# Interface edits in an antibody Fv modelled against RsfS

The target was the ribosomal silencing factor RsfS from Thermotogota.

Target sequence: MRDVLEELRLLLKLMREKEAIDPVVLDMRKTPLPTDYFVIVTANSQIHMGALRDAIVEFFESNGHPLIYFDKGTNYDWLLIDAGDIVVHVFTQRGREFYDLEGLWETTAVRLD

Starting Fv, numbered sequentially along each chain: VH: EVQLVESGAEVKKPGSSVKVSCKASGGSSSKPVISWVRQAPGQGLEWMGRILPLYDATRYAQKFQGRVTITADESTSTAYMELSSLRSEDTAVYYCARHGDRYVRLAMAYWGQGTTVTVSS VL: QSALTQPASVSGSLGQSVTISCTGTSSDIVKKYPVSWYQQHPGKAPNLMIYDTTRISGVSNRFSGSKSGNTASLTISGLQAEDEADYYCSSFLFGGIPVFGGGTKLTVL

All structures and outcomes described here were computed, and remain predictions untested by measurement.

## 1. Heavy K31I

With heavy K31I in place, the binder was predicted to fall far short of the starting design, which remained the template for further edits. In CDR-H1, Lys31 had formed a salt bridge with target Asp71 and rested against target Trp78 and Leu80. The mutant could not be placed reliably on the target, so the loss of that charge pairing was only a plausible cause.

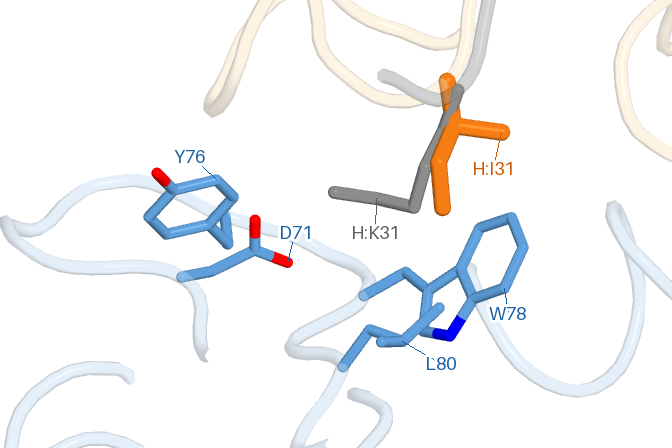
Heavy K31I laid onto the earlier pose, with the old side chain in gray, the new in orange, and target Asp71, Tyr76, Trp78 and Leu80 in blue. These views use one predicted model apiece and draw its polar contacts as dashes; some don't hold up in repeat predictions, and the text doesn't count them.

## 2. Heavy L106F

Relative to the template, heavy L106F seemed to favor complex formation in the model. Leu106, in CDR-H3, had touched only Phe98 of the target, whereas phenylalanine also reached target Asp77, Arg94, Gly95 and Tyr99. The broader ring probably covered this surface more fully, although heavy Lys31 and Tyr55 each lost some packing. This mutant became the template.

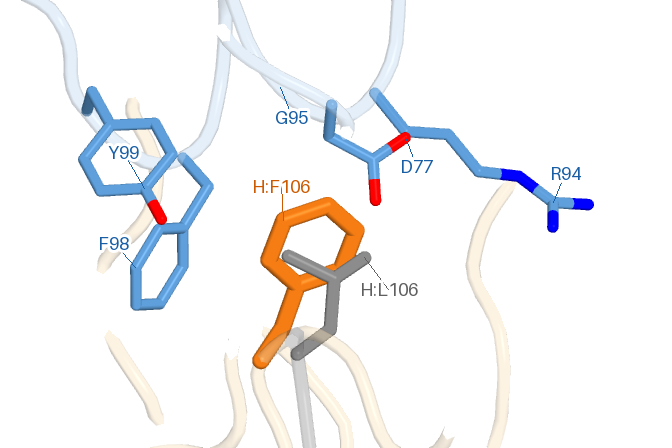
Heavy L106F beside target Asp77, Arg94, Gly95, Phe98 and Tyr99.

## 3. Heavy R105E

With heavy R105E installed, the Fv was predicted to be a superior binder, and the edit was carried forward. Arg105, in CDR-H3, had made a salt bridge to target Asp77 and a hydrogen bond to target Asn75. Glutamate instead hydrogen-bonded to the backbone of Asp77 and to target Tyr99, while heavy Ser30 gained bonds to target Tyr69 and Asp71. These bonds apparently outweighed the cost of bringing like charges together.

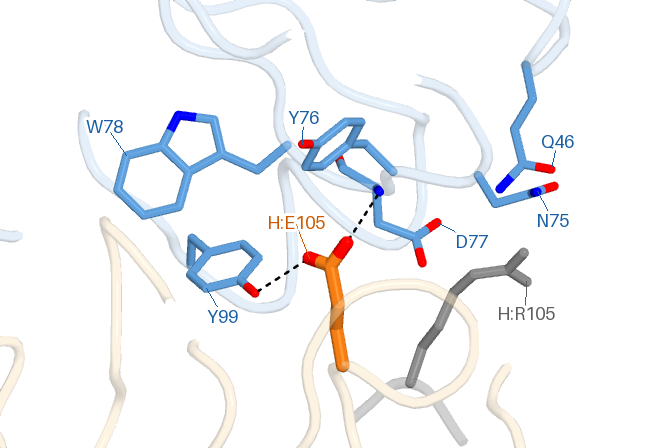
Heavy R105E among target Asn75, Tyr76, Asp77, Trp78 and Tyr99.

## 4. Light G96S

Against the target, the light G96S form was computed to perform on a par with the template and was not retained. Gly96, in CDR-L3, had shared a backbone hydrogen bond with target Phe98, whereas serine simply lay against that residue. Heavy Val33 and Leu54 gained packing as heavy Ser30 lost its contacts, and these changes may have cancelled out.

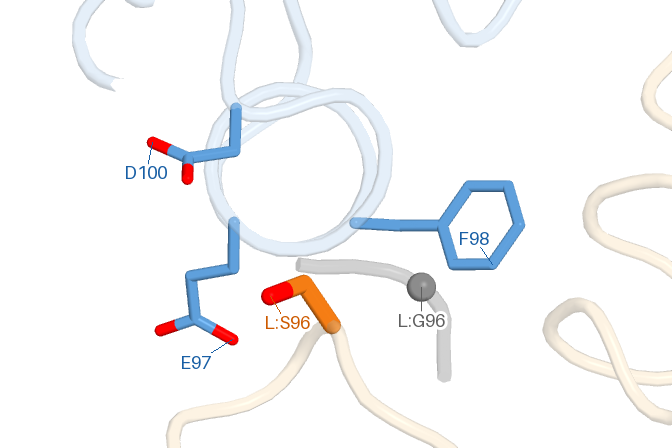
Light G96S near target Glu97, Phe98 and Asp100.

## 5. Heavy R102M and F106E

Carrying both heavy R102M and F106E in CDR-H3, the binder was predicted to match the template, which was kept. Met102 still lay against target Asn75 and Tyr76 but lacked the arginine's bond to the backbone of target Thr74. Heavy Glu106 covered less of the target than phenylalanine and approached the like charge of target Asp77, yet formed a salt bridge with target Arg94. That pairing may have compensated, although neither edit was examined alone.

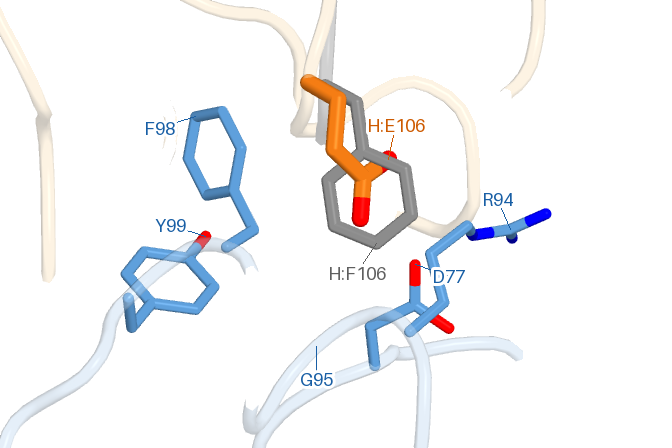
Heavy F106E with target Asp77, Arg94, Gly95, Phe98 and Tyr99.

## 6. Light G95Y

Light G95Y seemed to leave modelled complex formation unaffected, and the template stood. Gly95, in CDR-L3, had bonded backbone to backbone with target Glu97, whereas tyrosine only grazed the target. The neighbouring light Phe94 and Gly96 also lost contacts, while heavy Glu105 gained a bond to the backbone of target Trp78. The contacts did not clearly explain why loosening this loop cost so little.

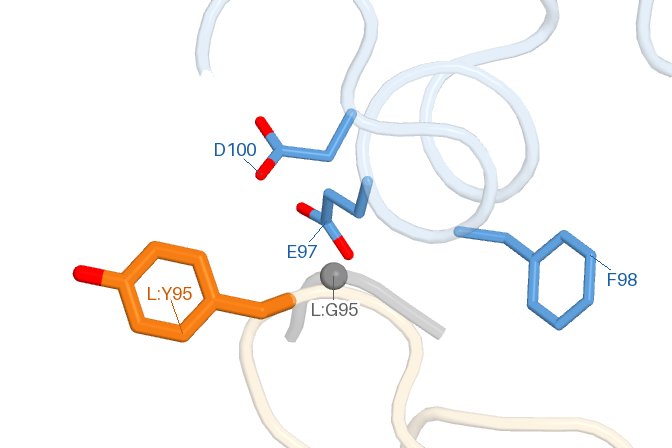
Light G95Y alongside target Glu97, Phe98 and Asp100.

## 7. Heavy A57G and Y103R

With heavy A57G and Y103R installed, the Fv was expected to be an equivalent binder, and neither edit was kept. Removing the methyl group of Ala57, in CDR-H2, nearly abolished its contact with target Leu104. In CDR-H3, Arg103 lost the tyrosine's side-chain bond to target Asn75 but preserved the backbone bond and packing. New bonds elsewhere, including one from heavy Arg59 to the backbone of target Asp100, may have offset the losses.

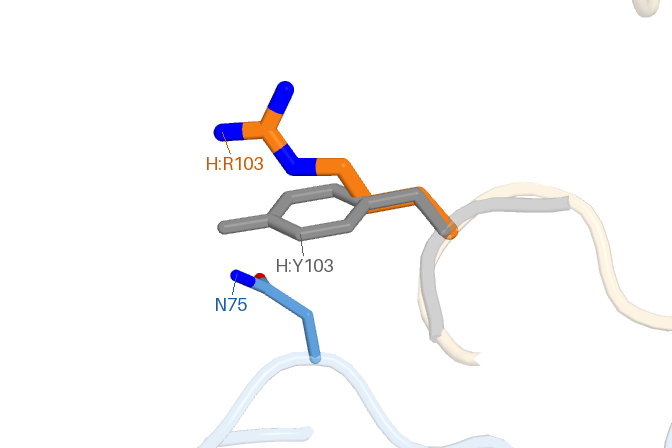
Heavy Y103R next to target Asn75.

## 8. Light K32E

The light K32E form performed worse than the template in the prediction and was set aside. Lys32, in CDR-L1, had formed a salt bridge with target Glu97, whereas glutamate made only a backbone hydrogen bond with target Arg94. Light Phe94 and Gly95 also lost their hold on Glu97. An added negative charge near this acidic residue probably unsettled the surrounding light-chain contacts.

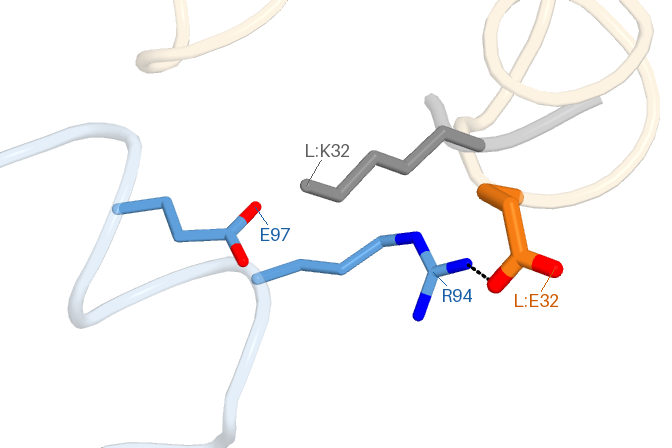
Light K32E with target Arg94 and Glu97.

## 9. Heavy Y103D

With heavy Y103D in place, the binder was predicted to equal the template, which went forward unchanged. Aspartate reproduced the tyrosine's backbone bond, side-chain bond and packing with target Asn75. Together with the earlier arginine, this suggested that the position acted mainly through its backbone and did not need an aromatic ring.

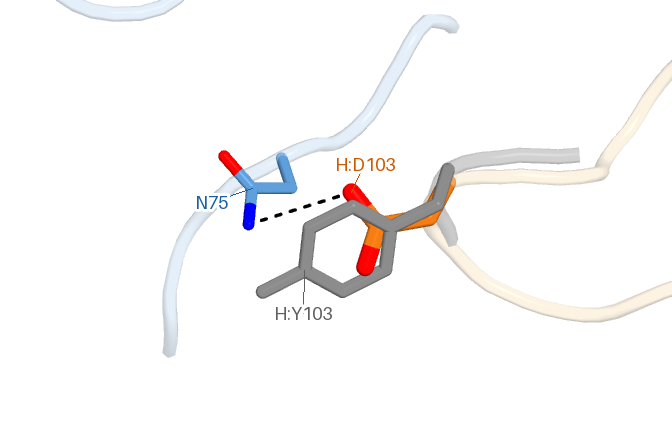
Heavy Y103D beside target Asn75.

## 10. Heavy S30I and light P98I

Relative to the template, heavy S30I with light P98I was predicted to favor complex formation, and this mutant became the new template. In CDR-H1, Ile30 gave up the serine's hydrogen bonds to target Tyr69 and Asp71 but still leaned on Tyr69. In CDR-L3, Ile98 brushed target Phe98, where proline had made no lasting contact. Heavy Glu105 also gained a bond to the backbone of target Trp78, and light Tyr33 settled against target Glu97. The benefit may therefore have been partly indirect, and could not be assigned to either edit.

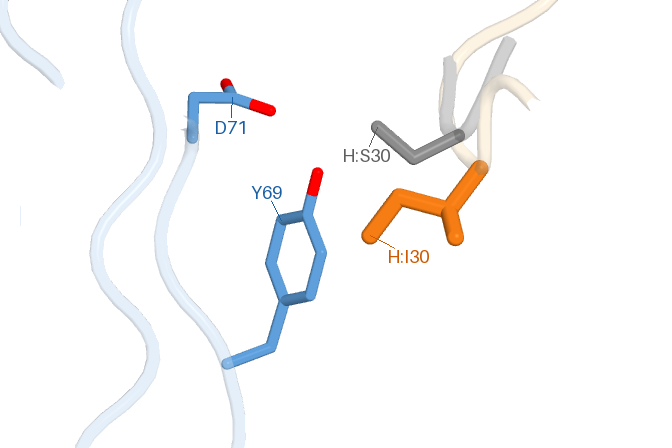
Heavy S30I near target Tyr69 and Asp71.

## 11. Heavy L52W

With heavy L52W installed, the Fv was expected to be an inferior binder, so leucine was retained. Leu52, in CDR-H2, had rested on target Trp78, and tryptophan extended this contact to target Tyr99, Leu101 and Leu104. However, heavy Lys31 lost its salt bridge to target Asp71 and its contacts with Trp78. The bulky indole appeared to gain surface at the expense of a more valuable neighbour.

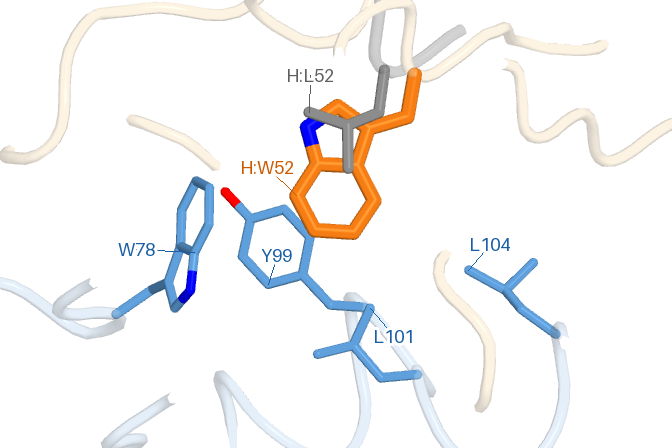
Heavy L52W among target Trp78, Tyr99, Leu101 and Leu104.

## 12. Heavy F106M and light G95R

The form combining heavy F106M and light G95R was computed to perform about as well as the template and was not adopted. Heavy Met106 kept the ring's contacts with target Asp77, Arg94 and Phe98, but not with target Gly95. Light Arg95 exchanged the glycine's backbone bond to target Glu97 for contact with target Asp100 and a salt bridge to target Glu106. Either both edits were tolerated or their effects balanced.

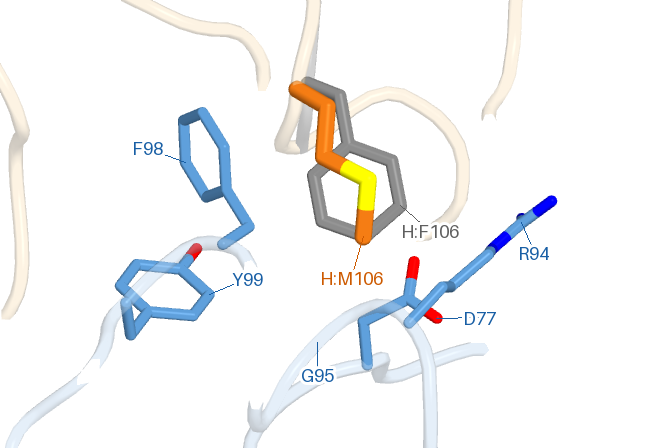
Heavy F106M with target Asp77, Arg94, Gly95, Phe98 and Tyr99.

## 13. Heavy R102Q

Heavy R102Q appeared to make no difference to predicted complex formation, and the template was kept. Like arginine, glutamine hydrogen-bonded to the backbone of target Thr74 and lay along target Asn75 and Tyr76. This target loop apparently did not require a positive charge here.

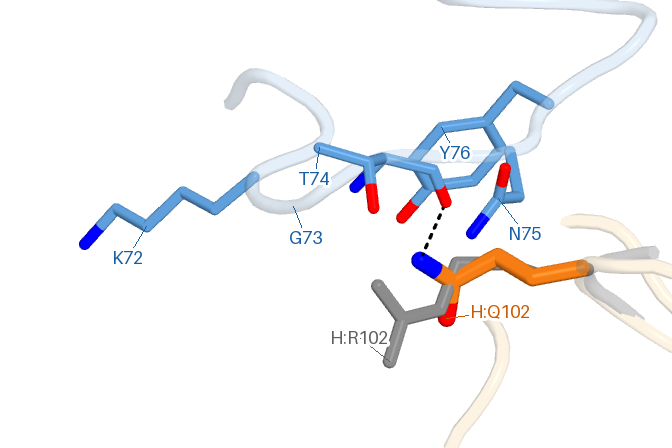
Heavy R102Q along the target loop from Lys72 to Tyr76.

## 14. Heavy R59K

Heavy R59K gave what was predicted to be an equivalent binder and was not carried forward. In CDR-H2, lysine preserved the salt bridge to target Asp100 but lost the arginine's bond to that residue's backbone and its contact with target Leu104. The charge pairing may have been sufficient, although no uncharged replacement tested this.

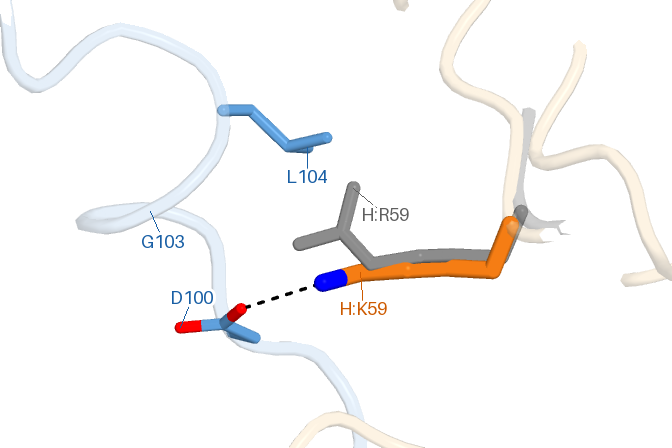
Heavy R59K beside target Asp100, Gly103 and Leu104.

## 15. Light K32I

Against the target, the light K32I form was modelled as level with the template, which stayed in place. In this template Lys32 only skimmed target Glu97, and isoleucine made no persistent contact. The earlier penalty for glutamate thus more likely reflected added negative charge than lost lysine, although the two mutants came from different templates.

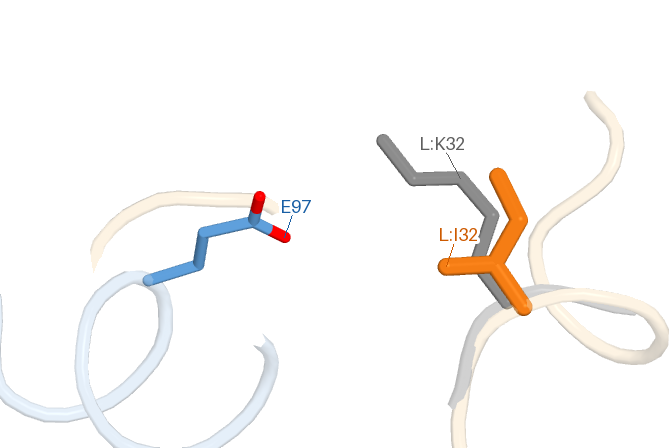
Light K32I near target Glu97.

## 16. Heavy L52P and F106Y

With heavy L52P and F106Y in place, the binder was predicted to underperform the template by a wide margin, and both edits were dropped. Heavy Pro52 lost the leucine's contact with target Trp78, while heavy Ile30 and Lys31 no longer packed against the target. Heavy Tyr106 kept most of the phenylalanine's contacts and added a hydrogen bond to target Asp77. Distortion of CDR-H2 by proline seemed the likelier cause, but the edits were not separated.

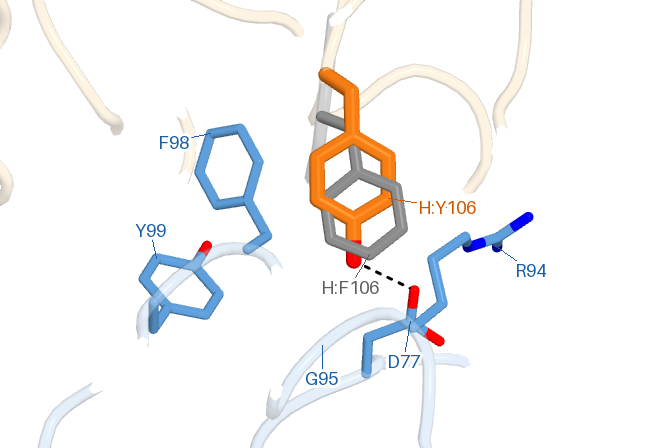
Heavy F106Y among target Asp77, Arg94, Gly95, Phe98 and Tyr99.

## 17. Light G96I

Relative to the template, light G96I was predicted to disfavor complex formation strongly and was discarded. Isoleucine lost the glycine's backbone bond to target Phe98 and found no stable contact of its own. The Fv shifted on the target, and heavy Arg59, heavy Glu105 and light Phe94 each lost an interaction. Since serine had been tolerated without the backbone bond, the branched bulk of isoleucine was the more probable cause.

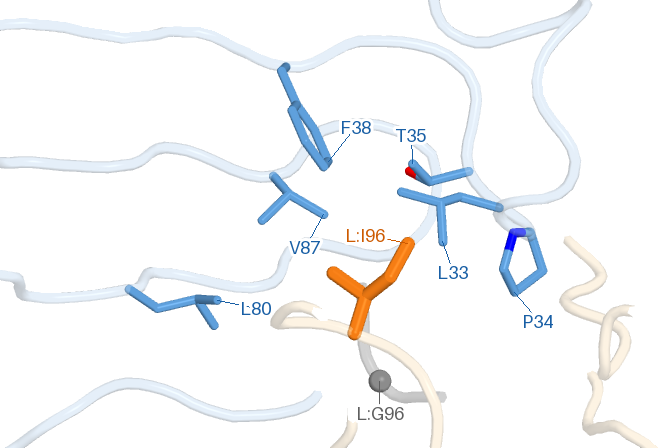
Light G96I, with the old binder laid onto the new pose and target Leu33, Pro34, Thr35, Phe38, Leu80 and Val87 drawn.

## The resulting design and the preferences of RsfS

The best design overall was mutant 10, which carried heavy S30I, R105E and L106F with light P98I and was predicted to bind far better than the starting Fv.

Final sequence: VH: EVQLVESGAEVKKPGSSVKVSCKASGGSSIKPVISWVRQAPGQGLEWMGRILPLYDATRYAQKFQGRVTITADESTSTAYMELSSLRSEDTAVYYCARHGDRYVEFAMAYWGQGTTVTVSS VL: QSALTQPASVSGSLGQSVTISCTGTSSDIVKKYPVSWYQQHPGKAPNLMIYDTTRISGVSNRFSGSKSGNTASLTISGLQAEDEADYYCSSFLFGGIIVFGGGTKLTVL

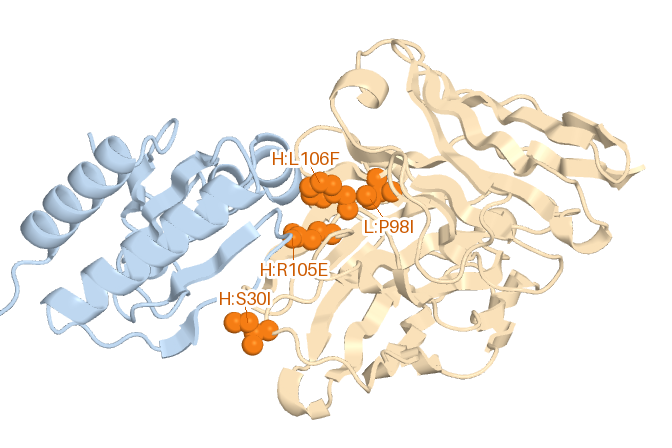
The whole final complex, with the target in pale blue, the binder in pale orange and the side chains that differ from the start as orange spheres.

The predictions favored a binder that engaged the surfaces around target Trp78 and Phe98. At the first, they favored lysine at heavy 31, paired with target Asp71, and a moderately sized hydrophobic leucine at heavy 52. Heavy Tyr55 packed broadly nearby but was never varied. At the second, phenylalanine was preferred to leucine at heavy 106, although glutamate and methionine held level in double mutants. Between these surfaces, glutamate was preferred to arginine at heavy 105, apparently as a hydrogen-bond acceptor for the target's backbone and Tyr99. Isoleucines at heavy 30 and light 98 were favored as a pair.

Heavy 102 and 103 and light 95 accepted varied side chains, and heavy 59 accepted arginine or lysine opposite target Asp100. The predictions argued against isoleucine at heavy 31, tryptophan and possibly proline at heavy 52, an acidic residue at light 32, and branched bulk at light 96, where a small glycine or serine was preferred.